# Nanobody substitutions against a Microcystis DUF1257 protein

The target was a DUF1257 domain-containing protein from Microcystis aeruginosa.

Target sequence: MQNKRGGGGHFSVLRTKITDPEILVKSLQDLGIIVKREANVRGSNGQRVRVDIVAVLEGDYDLGWIRNTDGSFDLIVDILGVAKKHSQTELINSINAKYAVNKTLKEIKERGLN

Starting nanobody, numbered sequentially: QVQLVESGGGLVQAGASLRLSCAASGSIDSSNVQVMGWYRQAPGKQRELVAAILNTDDSTNYADSVKGRFTISRDRAKNMVYLQMNSLKPEDTAVYYCNFMEFTEILVLNSWGQGTQVTVSS

Predicted starting complex, target first:
């Protein structure tokens, strides 16, 4: 899926360091977040954007991720909605932190360091 | 690291206008997505969004209570954001805070100003 829909209306497209969708899904699940694949992310005023991975949140907004052609993922979010509810900034930071930990653990195992 | 300095608060009569200013300085990477905003907190109430502006396309978001009366704007060259407050009401009385939100590839960073008091007398 190409990165082409996240800037419409109130959605923003934010580059991330995320490259492994399975680590992202695991990280969301570790945080107790419901995950959908190949689904629409909710935005303000009923806007919808199709993405590869959705973090289903309580309230009016979801977080979404779309894979780029270079293999990295962009975060799709109603960024002005985040400004209205600042607790989502902490959630985004928690997701990125969990991803970094889970990626490091996977790399350690793959290097054969036991 | 972004530092914010608000100015322009004061005591005014209902129906008057005020203009708040927020100067941002420090390590600002214009390639990141950024939101500058004004928030307010009245005594005994939670801090609430008043207005926000997105750096990429100048999209805005306003609290319903201020739509049509308040306008957020910015000066890109000076890293300033403004809040023009018209037709002020006593219920607009609050401490107004400037916020700078920056989305890097790994973190959402938040910077807050110290606040400026706006008091609207009836």

Every structure and outcome described here was predicted, and none was measured.

## p.Asn99Gln + p.Asn110Asp

In the binder's CDR3, Asn99 grazed target His86 and Asn110 hydrogen-bonded to it. The mutant scored far below the starting design. Gln99 and Asp110 only brushed the histidine, and binder Tyr39 lost its hydrogen bond there, suggesting that added length or charge disturbed this polar cluster.

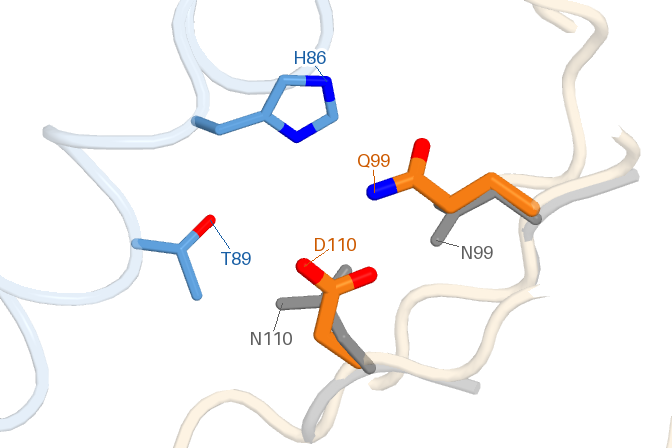
p.Asn99Gln + p.Asn110Asp near target His86 and Thr89, with old side chains gray, new ones orange and target residues blue. Throughout, dashed lines are the polar contacts of just the one model drawn; the text follows the consensus of the predictions, so the two can differ.

## p.Val33Leu + p.Leu107Ile

Val33 in CDR1 rested on target Leu14 and Ile79, and Leu107 in CDR3 on target Asn93. These substitutions were predicted to weaken binding. Leu33 kept both partners while Ile107 made only marginal contact, so crowding at the former or lost packing at the latter may have mattered.

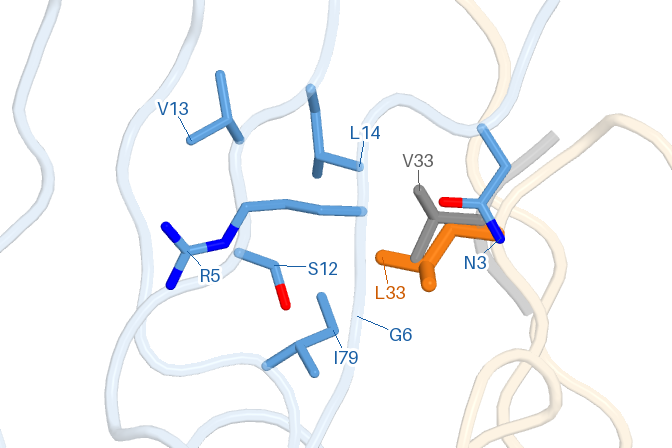
p.Val33Leu beside target Leu14 and Ile79.

## p.Val33Ala + p.Val108Leu

Binder Val33, on target Leu14 and Ile79, was shortened, while CDR3's Val108, on target Thr89 and Ile92, was enlarged. The modelled interface deteriorated. Leu108 preserved its contacts, but Ala33 hardly reached its partners, probably leaving their hydrophobic surface less covered.

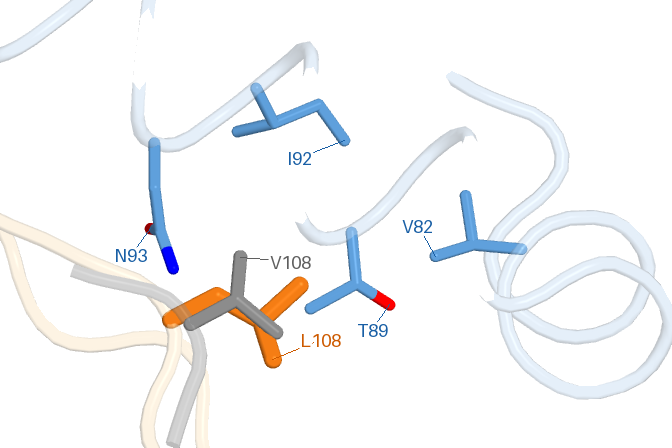
p.Val108Leu beside target Thr89, Ile92 and Asn93.

## p.Val33Ala + p.Phe103Leu + p.Asn110Tyr

Binder Val33 and CDR3's Phe103 shared target Leu14 and Ile79, while binder Asn110 bonded to target His86. This mutant scored far below the running best. No reliable pose emerged; shrinking two side chains over one hydrophobic patch was a plausible cause.

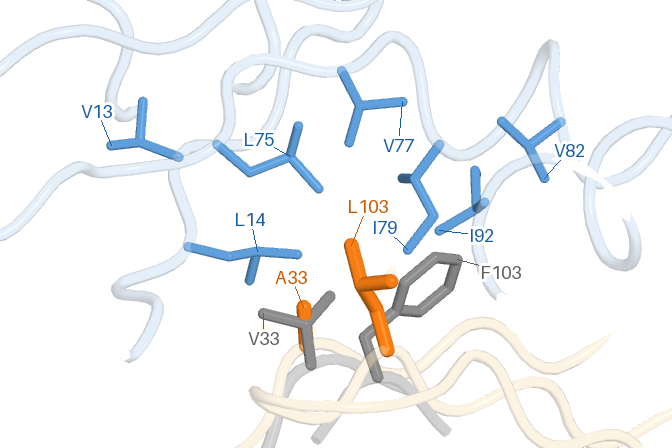
p.Val33Ala + p.Phe103Leu with target Leu14 and Ile79.

## p.Thr60Gln + p.Val108Phe + p.Asn110Asp

Thr60 in CDR2 skimmed target His10 and Leu80, while binder Val108 and Asn110 met the target's helical stretch from His86 to Asn93. Predicted binding weakened sharply. Phe108 reached additionally to target Leu14, Ile79 and Val82, but binder Val33 and Phe103 lost their packing on Ile79, perhaps displaced by the ring.

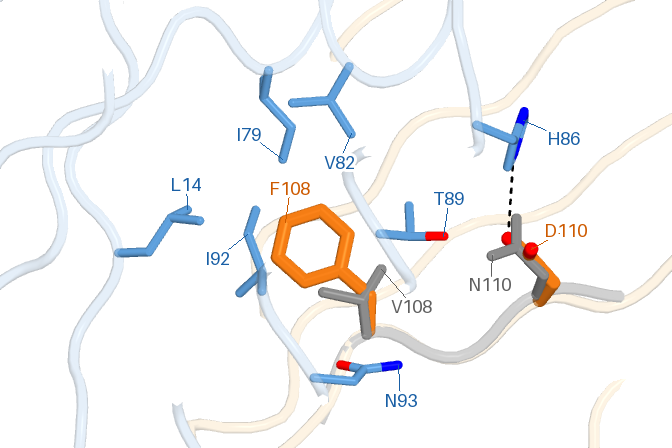
p.Val108Phe + p.Asn110Asp among target Leu14, Ile79, His86 and Ile92.

## p.Val35Leu + p.Ile106Thr

Val35 in CDR1 lay against target Ile79, and Ile106 in CDR3 against target Lys17. The modelled interface improved, making this the running best. Leu35 also reached target Ala83, and Thr106 retained both the packing and a backbone hydrogen bond to target Asn96. Leucine may have filled spare room, although neither substitution was tried alone.

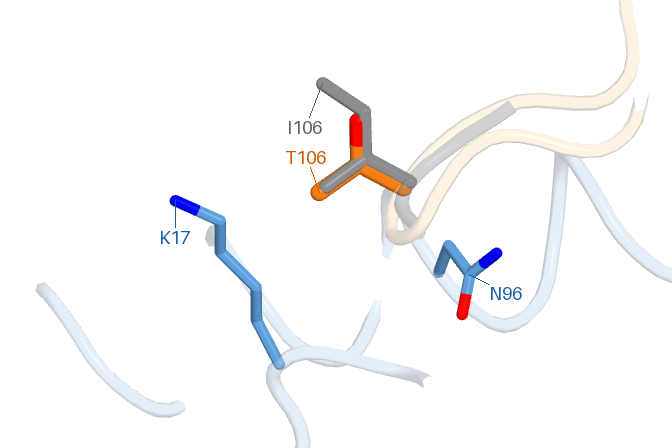
p.Ile106Thr with target Lys17 and Asn96.

## p.Leu54Ala + p.Thr106Ile

Leu54 in CDR2 covered target Ile79, and binder Thr106 leaned on target Lys17. The mutant scored about level with the running best and was not kept. Ala54 made little contact and Ile106 matched threonine's contacts, suggesting tolerance at both positions, unless their effects cancelled.

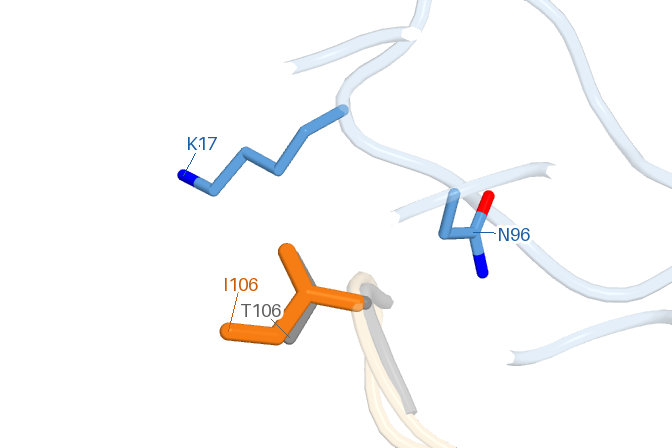
p.Thr106Ile with target Lys17 and Asn96.

## p.Leu54Phe + p.Asn99Asp

Binder Leu54 touched target Ile79, and binder Asn99 sat at the edge of target His86. Replacing them was predicted to weaken binding. Phe54 added target His10, but Asp99 had no lasting partner and binder Tyr39 lost hold of His86. Disruption around that histidine possibly outweighed the extra packing.

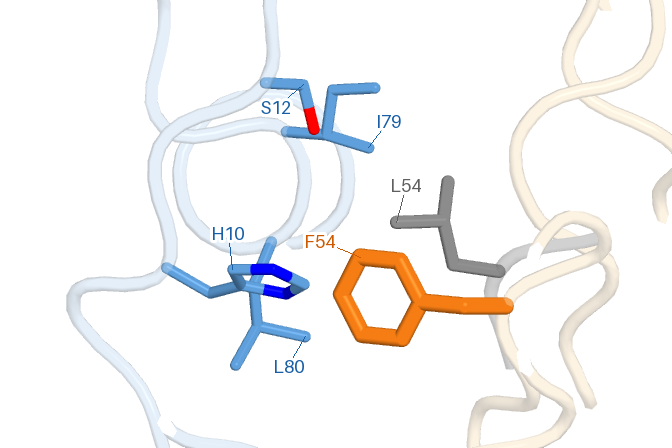
p.Leu54Phe near target His10 and Ile79.

## p.Phe103Leu + p.Val108Leu

In CDR3, Phe103 covered target Leu14 and Ile79, and Val108 covered target Thr89 and Ile92. With leucine at both, the binder scored far below the running best. It could not be placed confidently, so contacts offered no explanation.

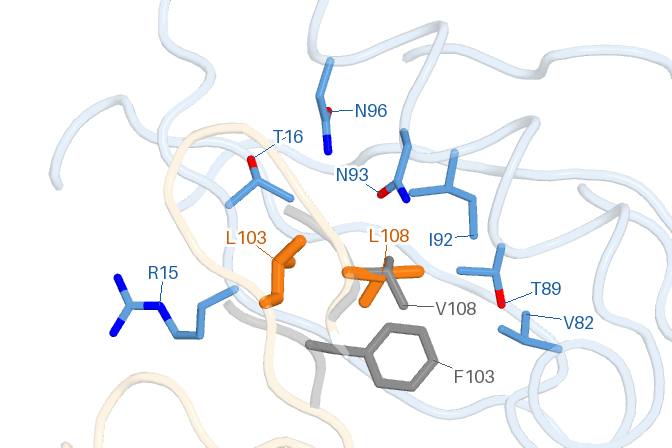
p.Phe103Leu + p.Val108Leu with target Val82, Thr89 and Ile92.

## p.Leu54Val + p.Glu105Thr

Binder Leu54 met target Ile79. CDR3's Glu105 lay along target Arg15, Thr16 and Lys17, by now without its original salt bridges. The mutant scored above the running best and replaced it. Val54 still reached Ile79, while Thr105 kept the packing and added a backbone-to-backbone hydrogen bond with Lys17. Threonine's preference for extended backbones may have helped that pairing.

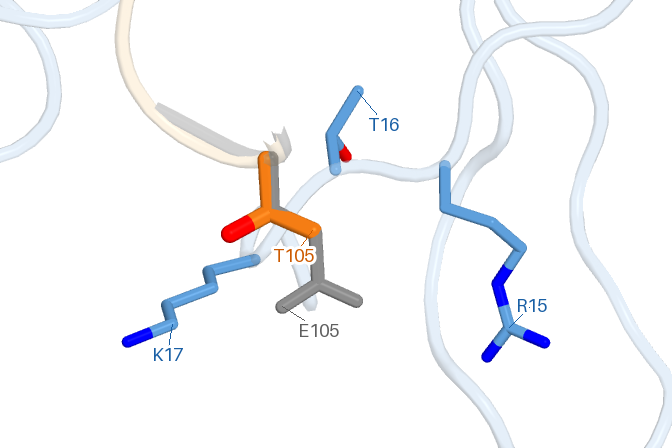
p.Glu105Thr alongside target Arg15, Thr16 and Lys17.

## p.Ser59Met + p.Thr60Ile

Ser59 and Thr60 in CDR2 only brushed target Leu80. When both became hydrophobic, the modelled interface deteriorated. Met59 settled on target His10 and Leu80, but binder Leu35 lost target Val82 and Ala83. Peripheral contact apparently came at the expense of central packing.

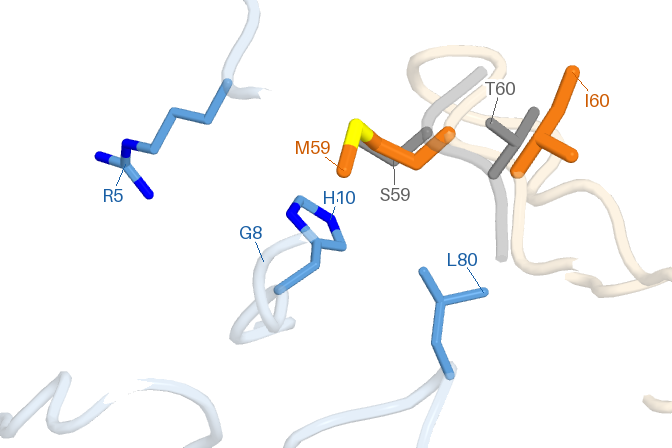
p.Ser59Met + p.Thr60Ile near target His10 and Leu80.

## p.Ser59Asp + p.Phe103Leu

Binder Ser59 grazed target Leu80, and binder Phe103 sat on target Leu14 and Ile79. The pair of substitutions was predicted to weaken binding greatly. Asp59 hydrogen-bonded to target His10 and Leu103 kept both partners, yet binder Val33, Leu35 and Tyr39 lost contacts. The aromatic ring may have supported the surrounding fit.

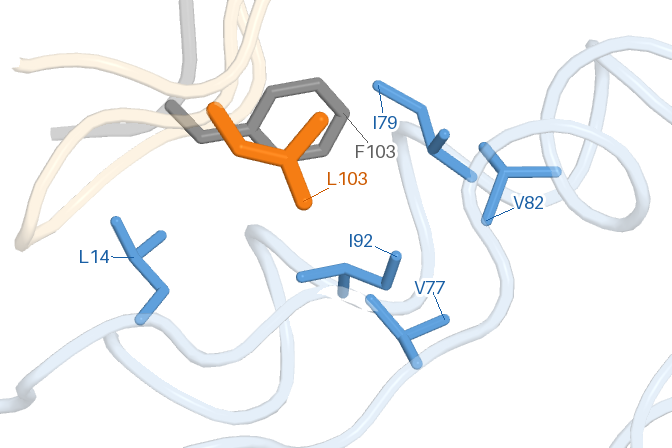
p.Phe103Leu beside target Leu14 and Ile79.

## p.Ser31Asn + p.Met101Leu + p.Leu107Gly

Ser31 in CDR1 had no stable partner. In CDR3, Met101 touched target Val82 and His86, and Leu107 touched target Asn93. Predicted binding strengthened, and all three substitutions were carried forward. Leu101 packed against target His86 and Thr89, and binder Asn99 took over Asn110's hydrogen bond to the histidine. Asn31 and Gly107 made little or no contact. A better fit around His86 or a freer loop could explain the gain.

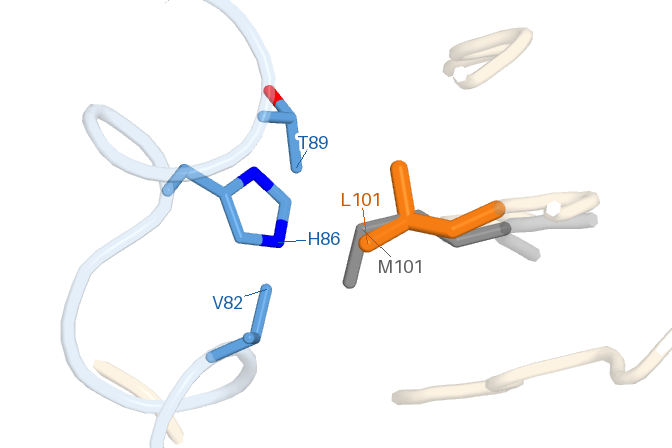
p.Met101Leu among target Val82, His86 and Thr89.

## p.Val33Ile + p.Asn110Asp

Binder Val33 rested on target Leu14 and Ile79, while binder Asn110 now only skimmed target His86 and Thr89. This mutant scored below the running best. Asp110 hydrogen-bonded to both of its neighbours, but Ile33 lost steady contact, suggesting that polar gains did not repay lost hydrophobic packing.

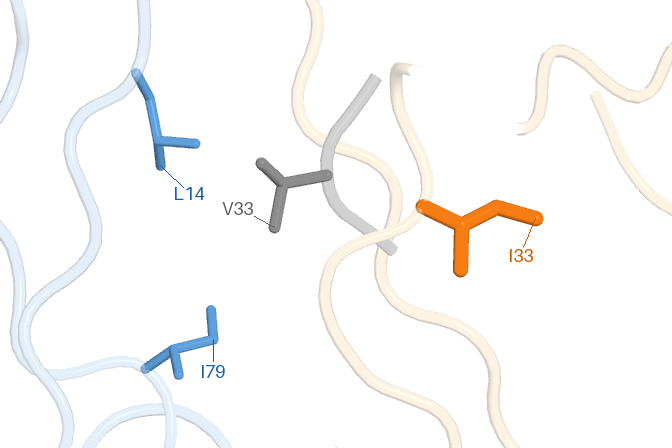
p.Val33Ile with target Leu14 and Ile79.

## p.Thr60Arg + p.Val108Asn

Binder Thr60 lightly touched target Leu80, and binder Val108 nestled against target Thr89 and Ile92. The modelled interface deteriorated severely. Arg60 remained marginal, while Asn108 gained hydrogen bonds to target Thr89 and Asn93 but lost Ile92. An amide was probably costly to bury in this partly nonpolar site.

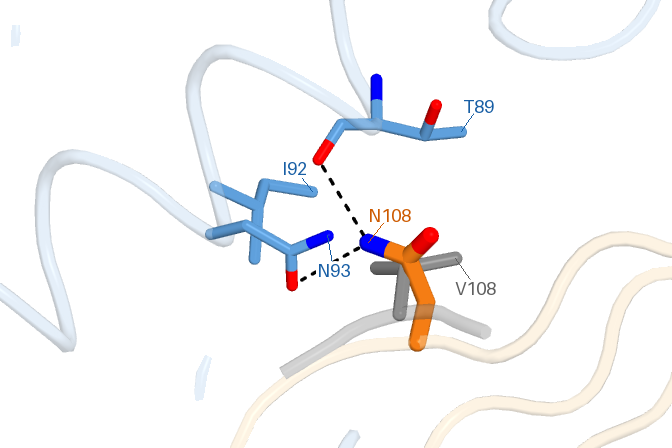
p.Val108Asn beside target Thr89, Ile92 and Asn93.

## p.Asp57Glu + p.Phe103Leu

Asp57 in CDR2 formed a salt bridge with target Arg5, and binder Phe103 covered target Leu14 and Ile79. Much weaker binding was predicted for the mutant. The binder shifted, Glu57 lacked the salt bridge, and binder Val33 and Leu35 shed contacts, although Leu103 kept its partners. Either the longer acid or the missing ring could have been responsible.

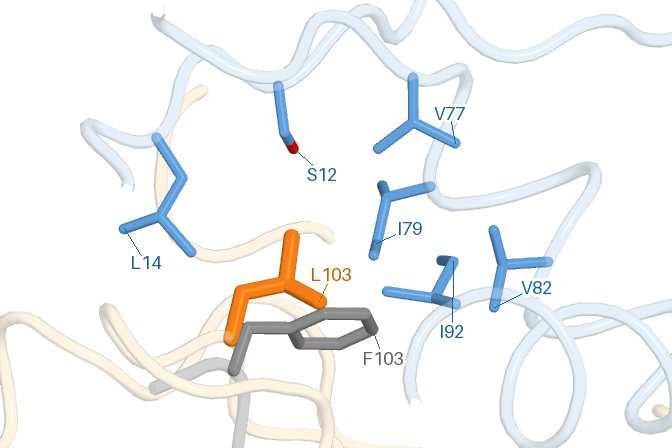
p.Phe103Leu near target Ser12, Leu14 and Ile79.

## The final design and the target's preferences

The overall best carried p.Ser31Asn + p.Val35Leu + p.Leu54Val + p.Met101Leu + p.Glu105Thr + p.Ile106Thr + p.Leu107Gly. It scored far above the start, with a confidently modelled interface.

Final sequence: QVQLVESGGGLVQAGASLRLSCAASGSIDSNNVQLMGWYRQAPGKQRELVAAIVNTDDSTNYADSVKGRFTISRDRAKNMVYLQMNSLKPEDTAVYYCNFLEFTTTGVLNSWGQGTQVTVSS

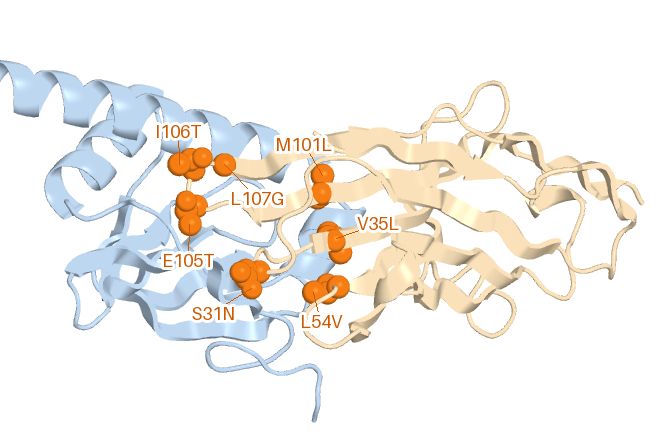
The final complex, with the target pale blue, the binder pale orange and substituted side chains as orange spheres.

The predictions favored closely fitted hydrophobic side chains: binder Val33 and Phe103 over target Leu14 and Ile79, binder Leu35 over target Ile79, Val82 and Ala83, and binder Val108 against target Thr89 and Ile92. Around target His86 they favored neutral binder residues, with Tyr39 and Asn99 supplying hydrogen bonds and Leu101 and Trp112 packing. Binder Thr105, Thr106 and Val108 used their backbones to bond to target Lys17, Asn96 and Asn93, respectively, and no acid was needed at 105.

The predictions disfavored every mutant that replaced binder Val33, Phe103 or Val108, introduced aspartate at 99 or 110, or enlarged 59 or 60. Those substitutions always came with others, so individual blame remained uncertain. Extra contacts generally did not pay when the central packing was disturbed.